Interface replacements in a nanobody designed against an Hpt protein

The target was an Hpt protein from Pseudodesulfovibrio.

Target sequence: MKRFQVMIDADLQPILPRYFEIRWEELRQMEEAAGKGDGEMLRTLGHRLKGTGSSYGFRRLTELGAAIEDAGQAVDIKGAAGLIAEVRQYLEHVDIIFGSQD

Starting nanobody, numbered sequentially along the chain: EVQLVESGGGLVQAGGSLRLFCAASGFTFDDKLIAWLRQAPGKRREWVALINANGETEYAKSVKDRFTISRDNAKNTVSLQMNSLKPEDTAIYFCAKLMTVGDSSYLSWGQGTQVTVSS

Backbone model:
Amino acid sequence: MKRFQVMIDADLQPILPRYFEIRWEELRQMEEAAGKGDGEMLRTLGHRLKGTGSSYGFRRLTELGAAIEDAGQAVDIKGAAGLIAEVRQYLEHVDIIFGSQD
Amino acid sequence: EVQLVESGGGLVQAGGSLRLFCAASGFTFDDKLIAWLRQAPGKRREWVALINANGETEYAKSVKDRFTISRDNAKNTVSLQMNSLKPEDTAIYFCAKLMTVGDSSYLSWGQGTQVTVSS
């Protein structure tokens, strides 16, 4: 079992439950889009995951979002499904450490 | 290096409005997370609103539906429109950009702008 550790500024702690709630909702949408073969929706959801990953410093989510965006644009549904499974694994195993740096 | 400069603060009566601005000094505004935080006298600093690289926003419960954060990429600014102001909104308001080093992310602050809401 692989754990992912990320440190986030403690002032953002109140918003992280909402952040992850949305990511879980988007993951379900990605799984549905892959089931329907909807490459355009996969591109859109991948793009959003990339942006929110980079905005909060979640490097792995950024990488996965970019890859899902590319797979959706290419209509590579099988590749996208594999990447979506990796997103689920990340969300299930990420540990957030809160701190500050002056 | 990017620095953040807040402006638009001042004295306003309860029920009034103010618009705060946050500008990047000397260079293009980053597509990273930008947040407004505030600190009232004797209280801990609290987040108020944020906008992410996708343009999506979140608000603290105490300001939701009264405050609006927006980004203007052409002007390289982020703004906070504050309506229906209450004395409880009195604070120094800080604009902050999230910076990432490795697997760590932290907020980098501007100097702040004072907002005072009189009853």

All structures and binding changes were computed by a predictive model, not measured.

Trial 1. The nanobody received L to A at position 33 (CDR1) and D to Y at position 103 (CDR3). Predicted affinity was far lower than for the starting design, which remained the baseline. L33 had rested against target S55 and Y56, while D103 had formed a backbone hydrogen bond with target M7 and a salt bridge with R59. The variant could not be placed reliably, so lost packing and lost charge were only possible causes.

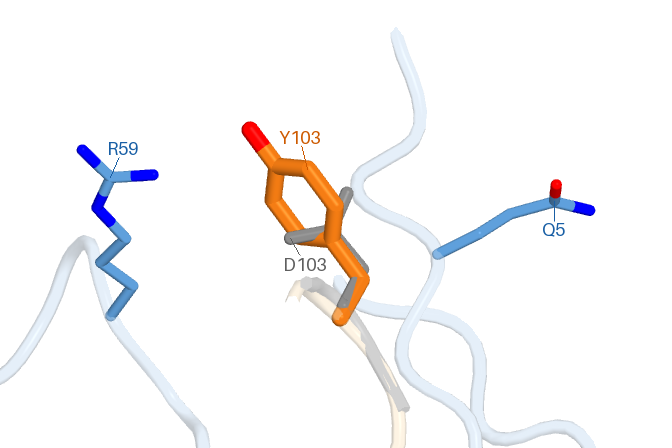
D to Y at position 103, with the old side chain in gray, the new one in orange and target Q5 and R59 in blue. These views use one predicted model apiece and draw its polar contacts as dashes; the text counts only contacts that most of the models share.

Trial 2. E to D at position 58 (CDR2) and L to E at position 107 (CDR3) came out far behind in the prediction. In the baseline, E58 formed a salt bridge with target R18, and L107 lay against target D9 and L12. No dependable binding geometry emerged, but the shorter aspartate may have reached R18 poorly, and glutamate may have been repelled by D9.

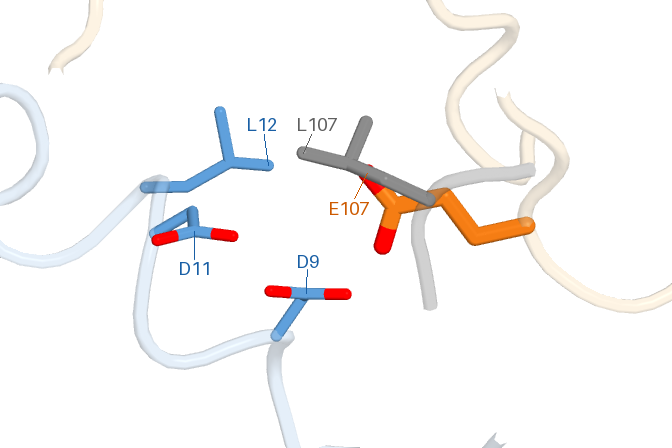
L to E at position 107, laid onto the baseline's pose, with target D9, D11 and L12.

Trial 3. A single CDR3 replacement, G to W at position 102, was predicted to weaken binding greatly. The backbone of G102 had hydrogen-bonded to target R59, and the variant's placement was uncertain. Glycine permits backbone shapes that other residues resist, so tryptophan may have distorted the loop or simply lacked room.

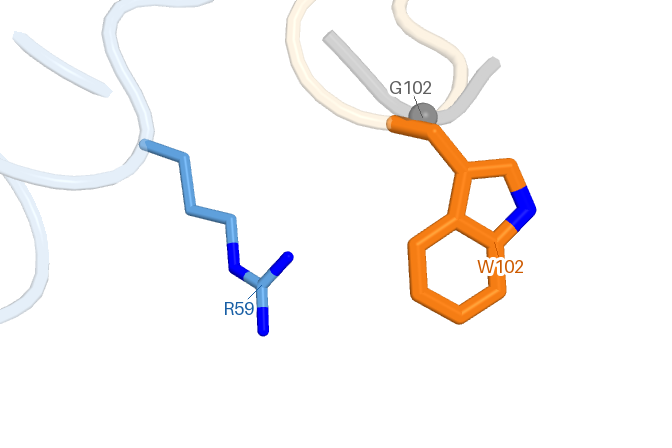
G to W at position 102, with target R59.

Trial 4. With S to N at position 105 in CDR3, the predicted effect was strongly negative. S105 had made backbone-to-backbone hydrogen bonds with M7 and D9 on a target strand. Asparagine can make the same bonds in principle, so its larger side chain may have fitted poorly, although the modelled complex was too uncertain to confirm this.

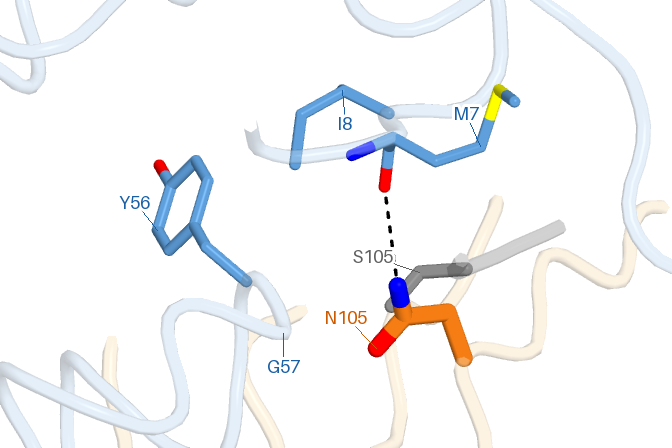
S to N at position 105, with target M7, I8, Y56 and G57.

Trial 5. L to P at position 33, combined with L to F at position 107, was expected to hurt binding severely. The leucines had covered separate target patches, S55 and Y56 for the first and D9 and L12 for the second. Proline restricts the backbone and phenylalanine needs more space, but without a trustworthy structure neither explanation could be singled out.

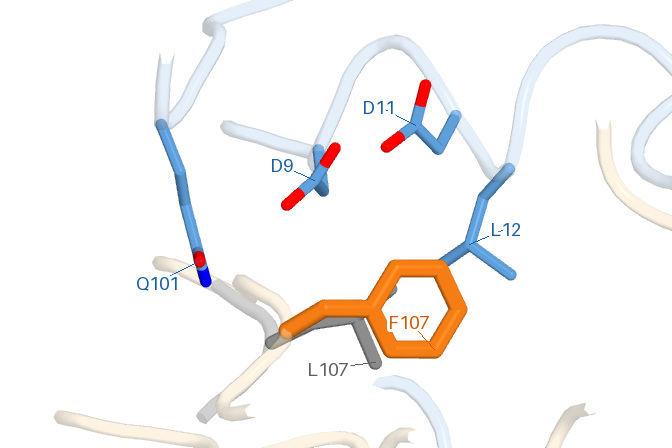
L to F at position 107, with target D9, D11, L12 and Q101.

Trial 6. Two CDR3 replacements, S to N at position 104 and Y to R at position 106, came out ahead in the prediction. Both positions kept their target partners, 104 against M7 and 106 against Q101, while nanobody L107 gained a backbone hydrogen bond to Q101. The pair may have settled the loop more favorably, though their contributions were not separated. Both entered the baseline.

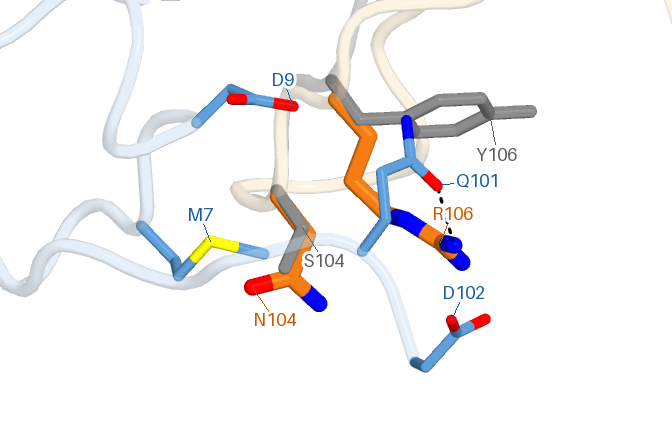
S to N at position 104 and Y to R at position 106, with target M7, D9, Q101 and D102.

Trial 7. K to G at position 32 (CDR1) and N to L at position 54 (CDR2) were predicted to strengthen binding. K32 had lacked a consistent contact, whereas G32 grazed target S55. N54 had touched target G51 and hydrogen-bonded to the backbone of R48; leucine gave up that bond and packed against both. Nanobody L33 and W109 also gained contact with target L12 and D11, respectively. Improved packing plausibly outweighed the lost bond, and both replacements were carried forward.

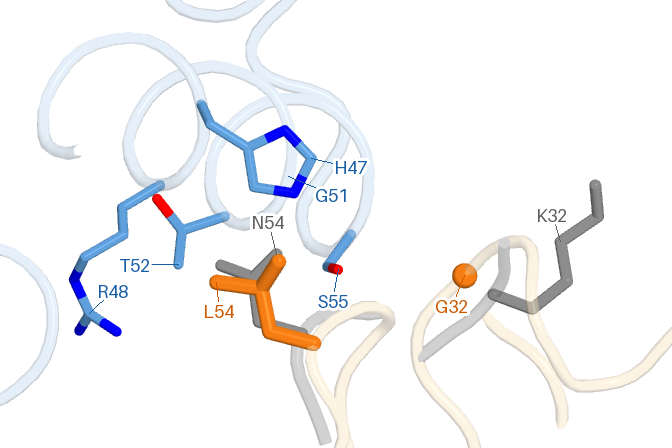
K to G at position 32 and N to L at position 54, with target H47, R48, G51, T52 and S55.

Trial 8. V to S at position 101 in CDR3 left predicted affinity essentially unchanged. Neither residue engaged the target consistently, which may explain why a polar side chain could stand in for a nonpolar one. Nanobody D103 gained contact with target V6 to no evident benefit, and the baseline kept valine.

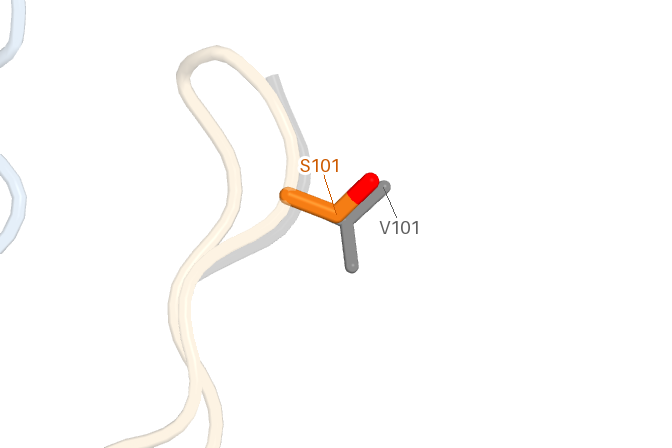
V to S at position 101, with no target residue near enough to be drawn.

Trial 9. Two CDR3 replacements, L to I at position 98 and D to L at position 103, gave much lower predicted affinity. L98 had sat against target L12 and Y56, a fit that isoleucine's earlier branch point might have disturbed. Leucine at 103 could not retain the salt bridge to target R59. Either might have been responsible, and the variant had no reliable docking arrangement.

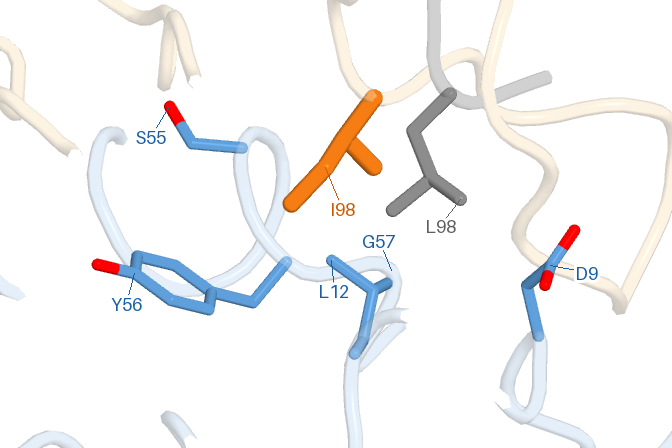
L to I at position 98, with target D9, L12, S55, Y56 and G57.

Trial 10. D to P at position 103 and L to G at position 107 had a large negative predicted effect. The new contacts could not be established. Proline lacks both the charge that paired with target R59 and a backbone amide hydrogen, which may have mattered for bonding to M7. Glycine left no side chain to cover target D9 and L12.

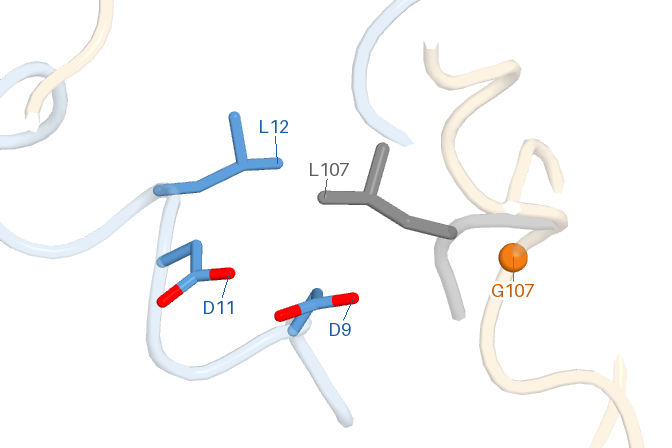
L to G at position 107, with target D9, D11 and L12.

Trial 11. E to R at position 56 (CDR2) and R to K at position 106 came out far behind in the prediction. E56 formed a salt bridge with target R48 in this baseline, whereas R56 brought a positive charge near target R18. At 106, both residues only brushed target D9 and Q101, with lysine also grazing S100. The charge reversal seemed the likelier cause, although it was not tested alone.

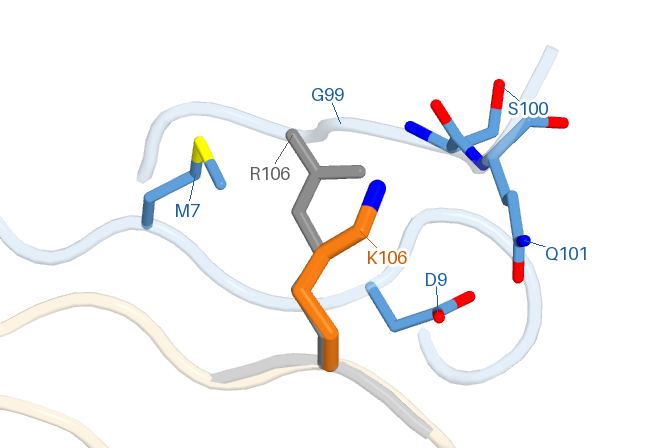
R to K at position 106, with target M7, D9, G99, S100 and Q101.

Trial 12. L to S at position 33 and E to L at position 56 were predicted to weaken binding sharply. L33 had contacted target L12, S55 and Y56, and E56 had paired with target R48. The variant found no convincing position on the target, perhaps because serine offered less nonpolar surface and leucine offered no charge.

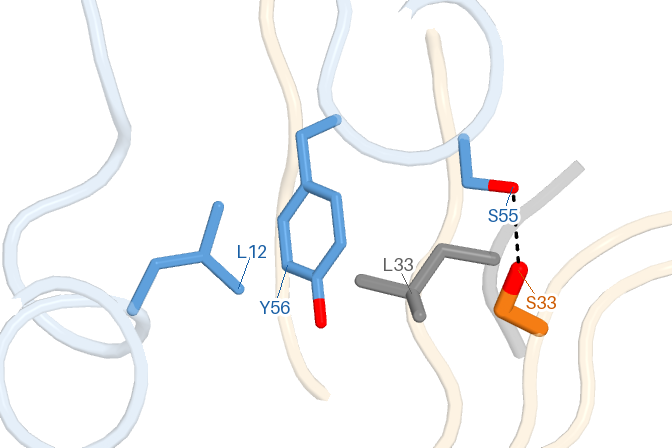
L to S at position 33, with target L12, S55 and Y56.

Trial 13. With N to D at position 52 in CDR2, predicted affinity was higher. Both residues made only glancing contact with target T52 and S55, so the contacts did not explain the gain. Added negative charge might have suited a target face bearing R18 and R48, but no new salt bridge appeared. D52 joined the baseline.

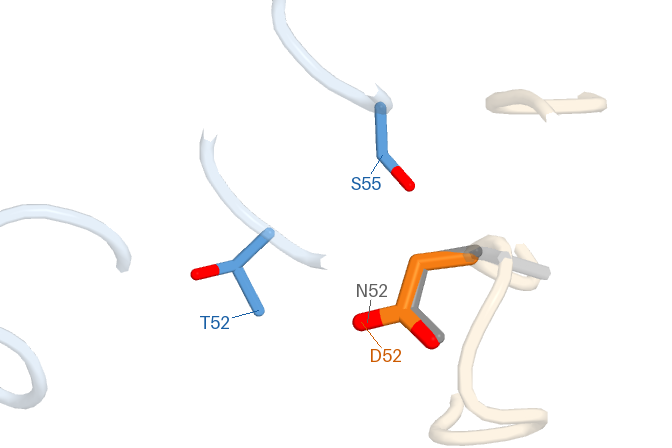
N to D at position 52, with target T52 and S55.

Trial 14. E to Q at position 56 and T to E at position 100 (CDR3) were expected to hurt binding greatly. Glutamine, similar in size but neutral, lost the salt bridge to target R48 and only skimmed T52. T100 had packed against target G57, whereas E100 scarcely reached G57 and R59. Nanobody W109 also lost contact with target Q101. Any of these losses could have contributed.

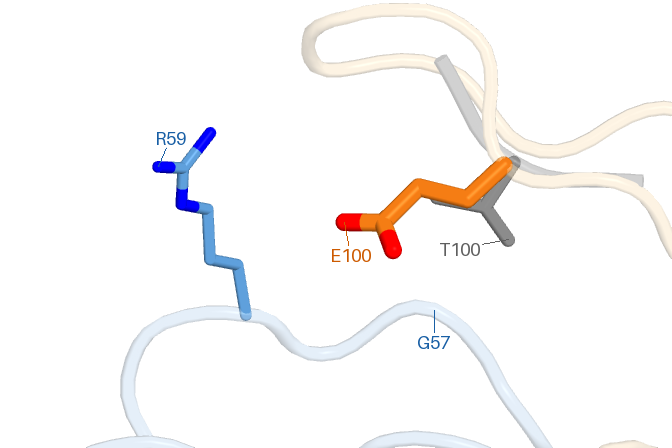
T to E at position 100, with target G57 and R59.

Trial 15. L to A at position 33 was paired with N to S at position 104, restoring the original serine. Predicted affinity was far lower. A33 kept contact with target S55 and added a backbone hydrogen bond to it, but no longer reached Y56, which nanobody L50 now touched. S104 still lay against target M7, while nanobody W109 lost its contact with Q101. Shortening residue 33 may have been costly, but partly undoing trial 6 could also have mattered.

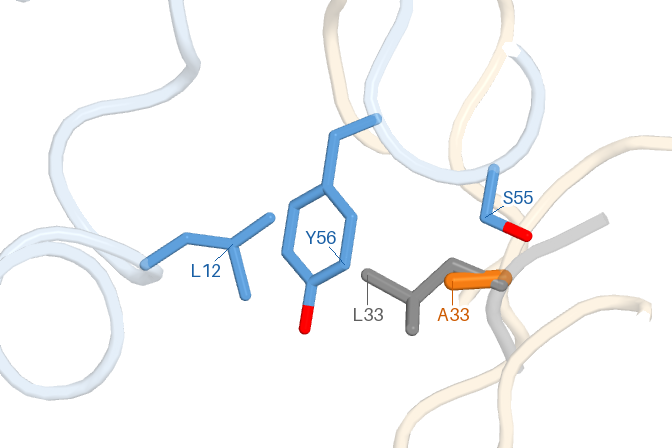
L to A at position 33, with target L12, S55 and Y56.

Trial 16. For E to F at position 58 with T to M at position 100, the predicted effect was strongly negative. F58 exchanged the salt bridge to target R18 for packing against I15, R18 and I22, while M100 stayed on target G57. Nanobody E56 gained a salt bridge to target R23 but approached the like-charged E26. In CDR3, S105 added a hydrogen bond to the backbone of target D9, and L107 lost contact with target L12. The added contacts apparently failed to offset the losses.

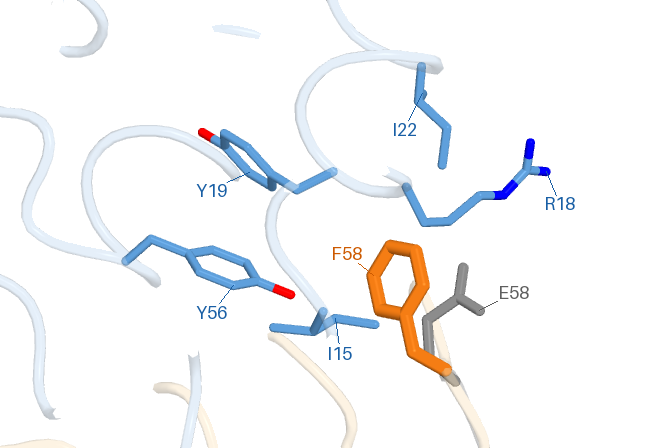
E to F at position 58, with target I15, R18, Y19, I22 and Y56.

Trial 17. L to G at position 98 and S to T at position 108, both in CDR3, came out far behind in the prediction. Glycine lost the packing against target L12 and Y56, and threonine lost a marginal contact with target Q101. The backbone bond between nanobody D103 and target M7 also disappeared, suggesting that L98 may have helped to hold the loop in place.

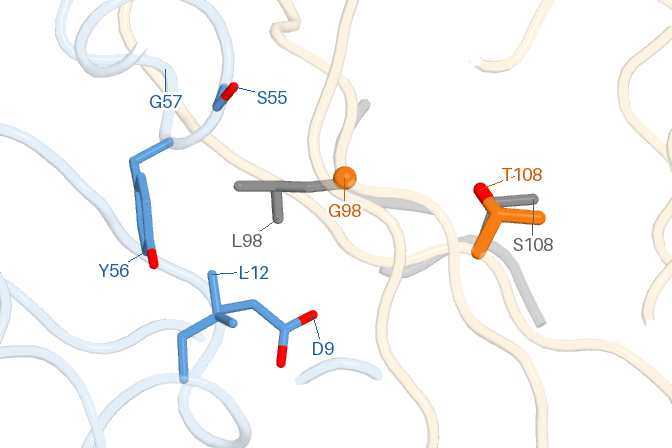
L to G at position 98 and S to T at position 108, with target D9, L12, S55, Y56 and G57.

The best design was the baseline from trial 13, which carried G32, D52, L54, N104 and R106. Its predicted affinity was far higher than that of the starting nanobody, and its interface was modelled with confidence.

Final sequence: EVQLVESGGGLVQAGGSLRLFCAASGFTFDDGLIAWLRQAPGKRREWVALIDALGETEYAKSVKDRFTISRDNAKNTVSLQMNSLKPEDTAIYFCAKLMTVGDNSRLSWGQGTQVTVSS

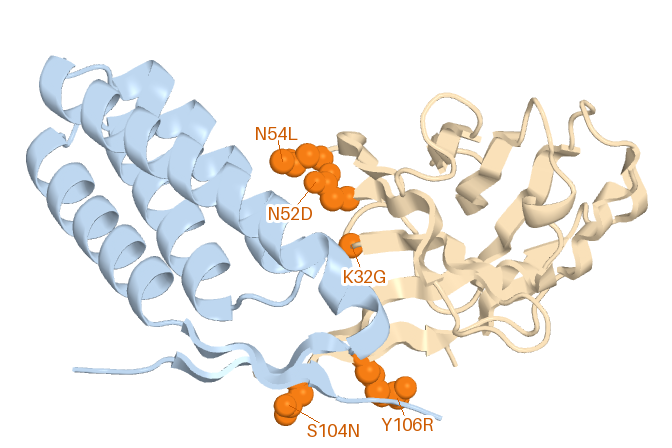
The final complex, with the target in pale blue, the nanobody in pale orange and side chains that differ from the start as orange spheres.

Overall, the predictions favored a CDR3 whose backbone paired with target M7 and D9 through positions 103 and 105, with glycine at 102 and serine at 105. They favored leucines at nanobody positions 33, 98 and 107 over the target surface formed by D9, L12, S55 and Y56. Acidic side chains were preferred opposite the target's arginines: E56 with R48, E58 with R18 and D103 with R59. Nanobody L37 and R45 met target D11, and nanobody W47 and L50 covered target I15, but none of these was varied.

The predictions also favored aspartate at 52, the only gain traced to a single replacement, along with the pairs G32 with L54 and N104 with R106. They disfavored tryptophan at 102 and asparagine at 105. They also disfavored variants that shrank or reshaped the leucines at 33, 98 and 107, or that shortened, neutralized or reversed the salt-bridging acids, although all of that evidence came from paired replacements.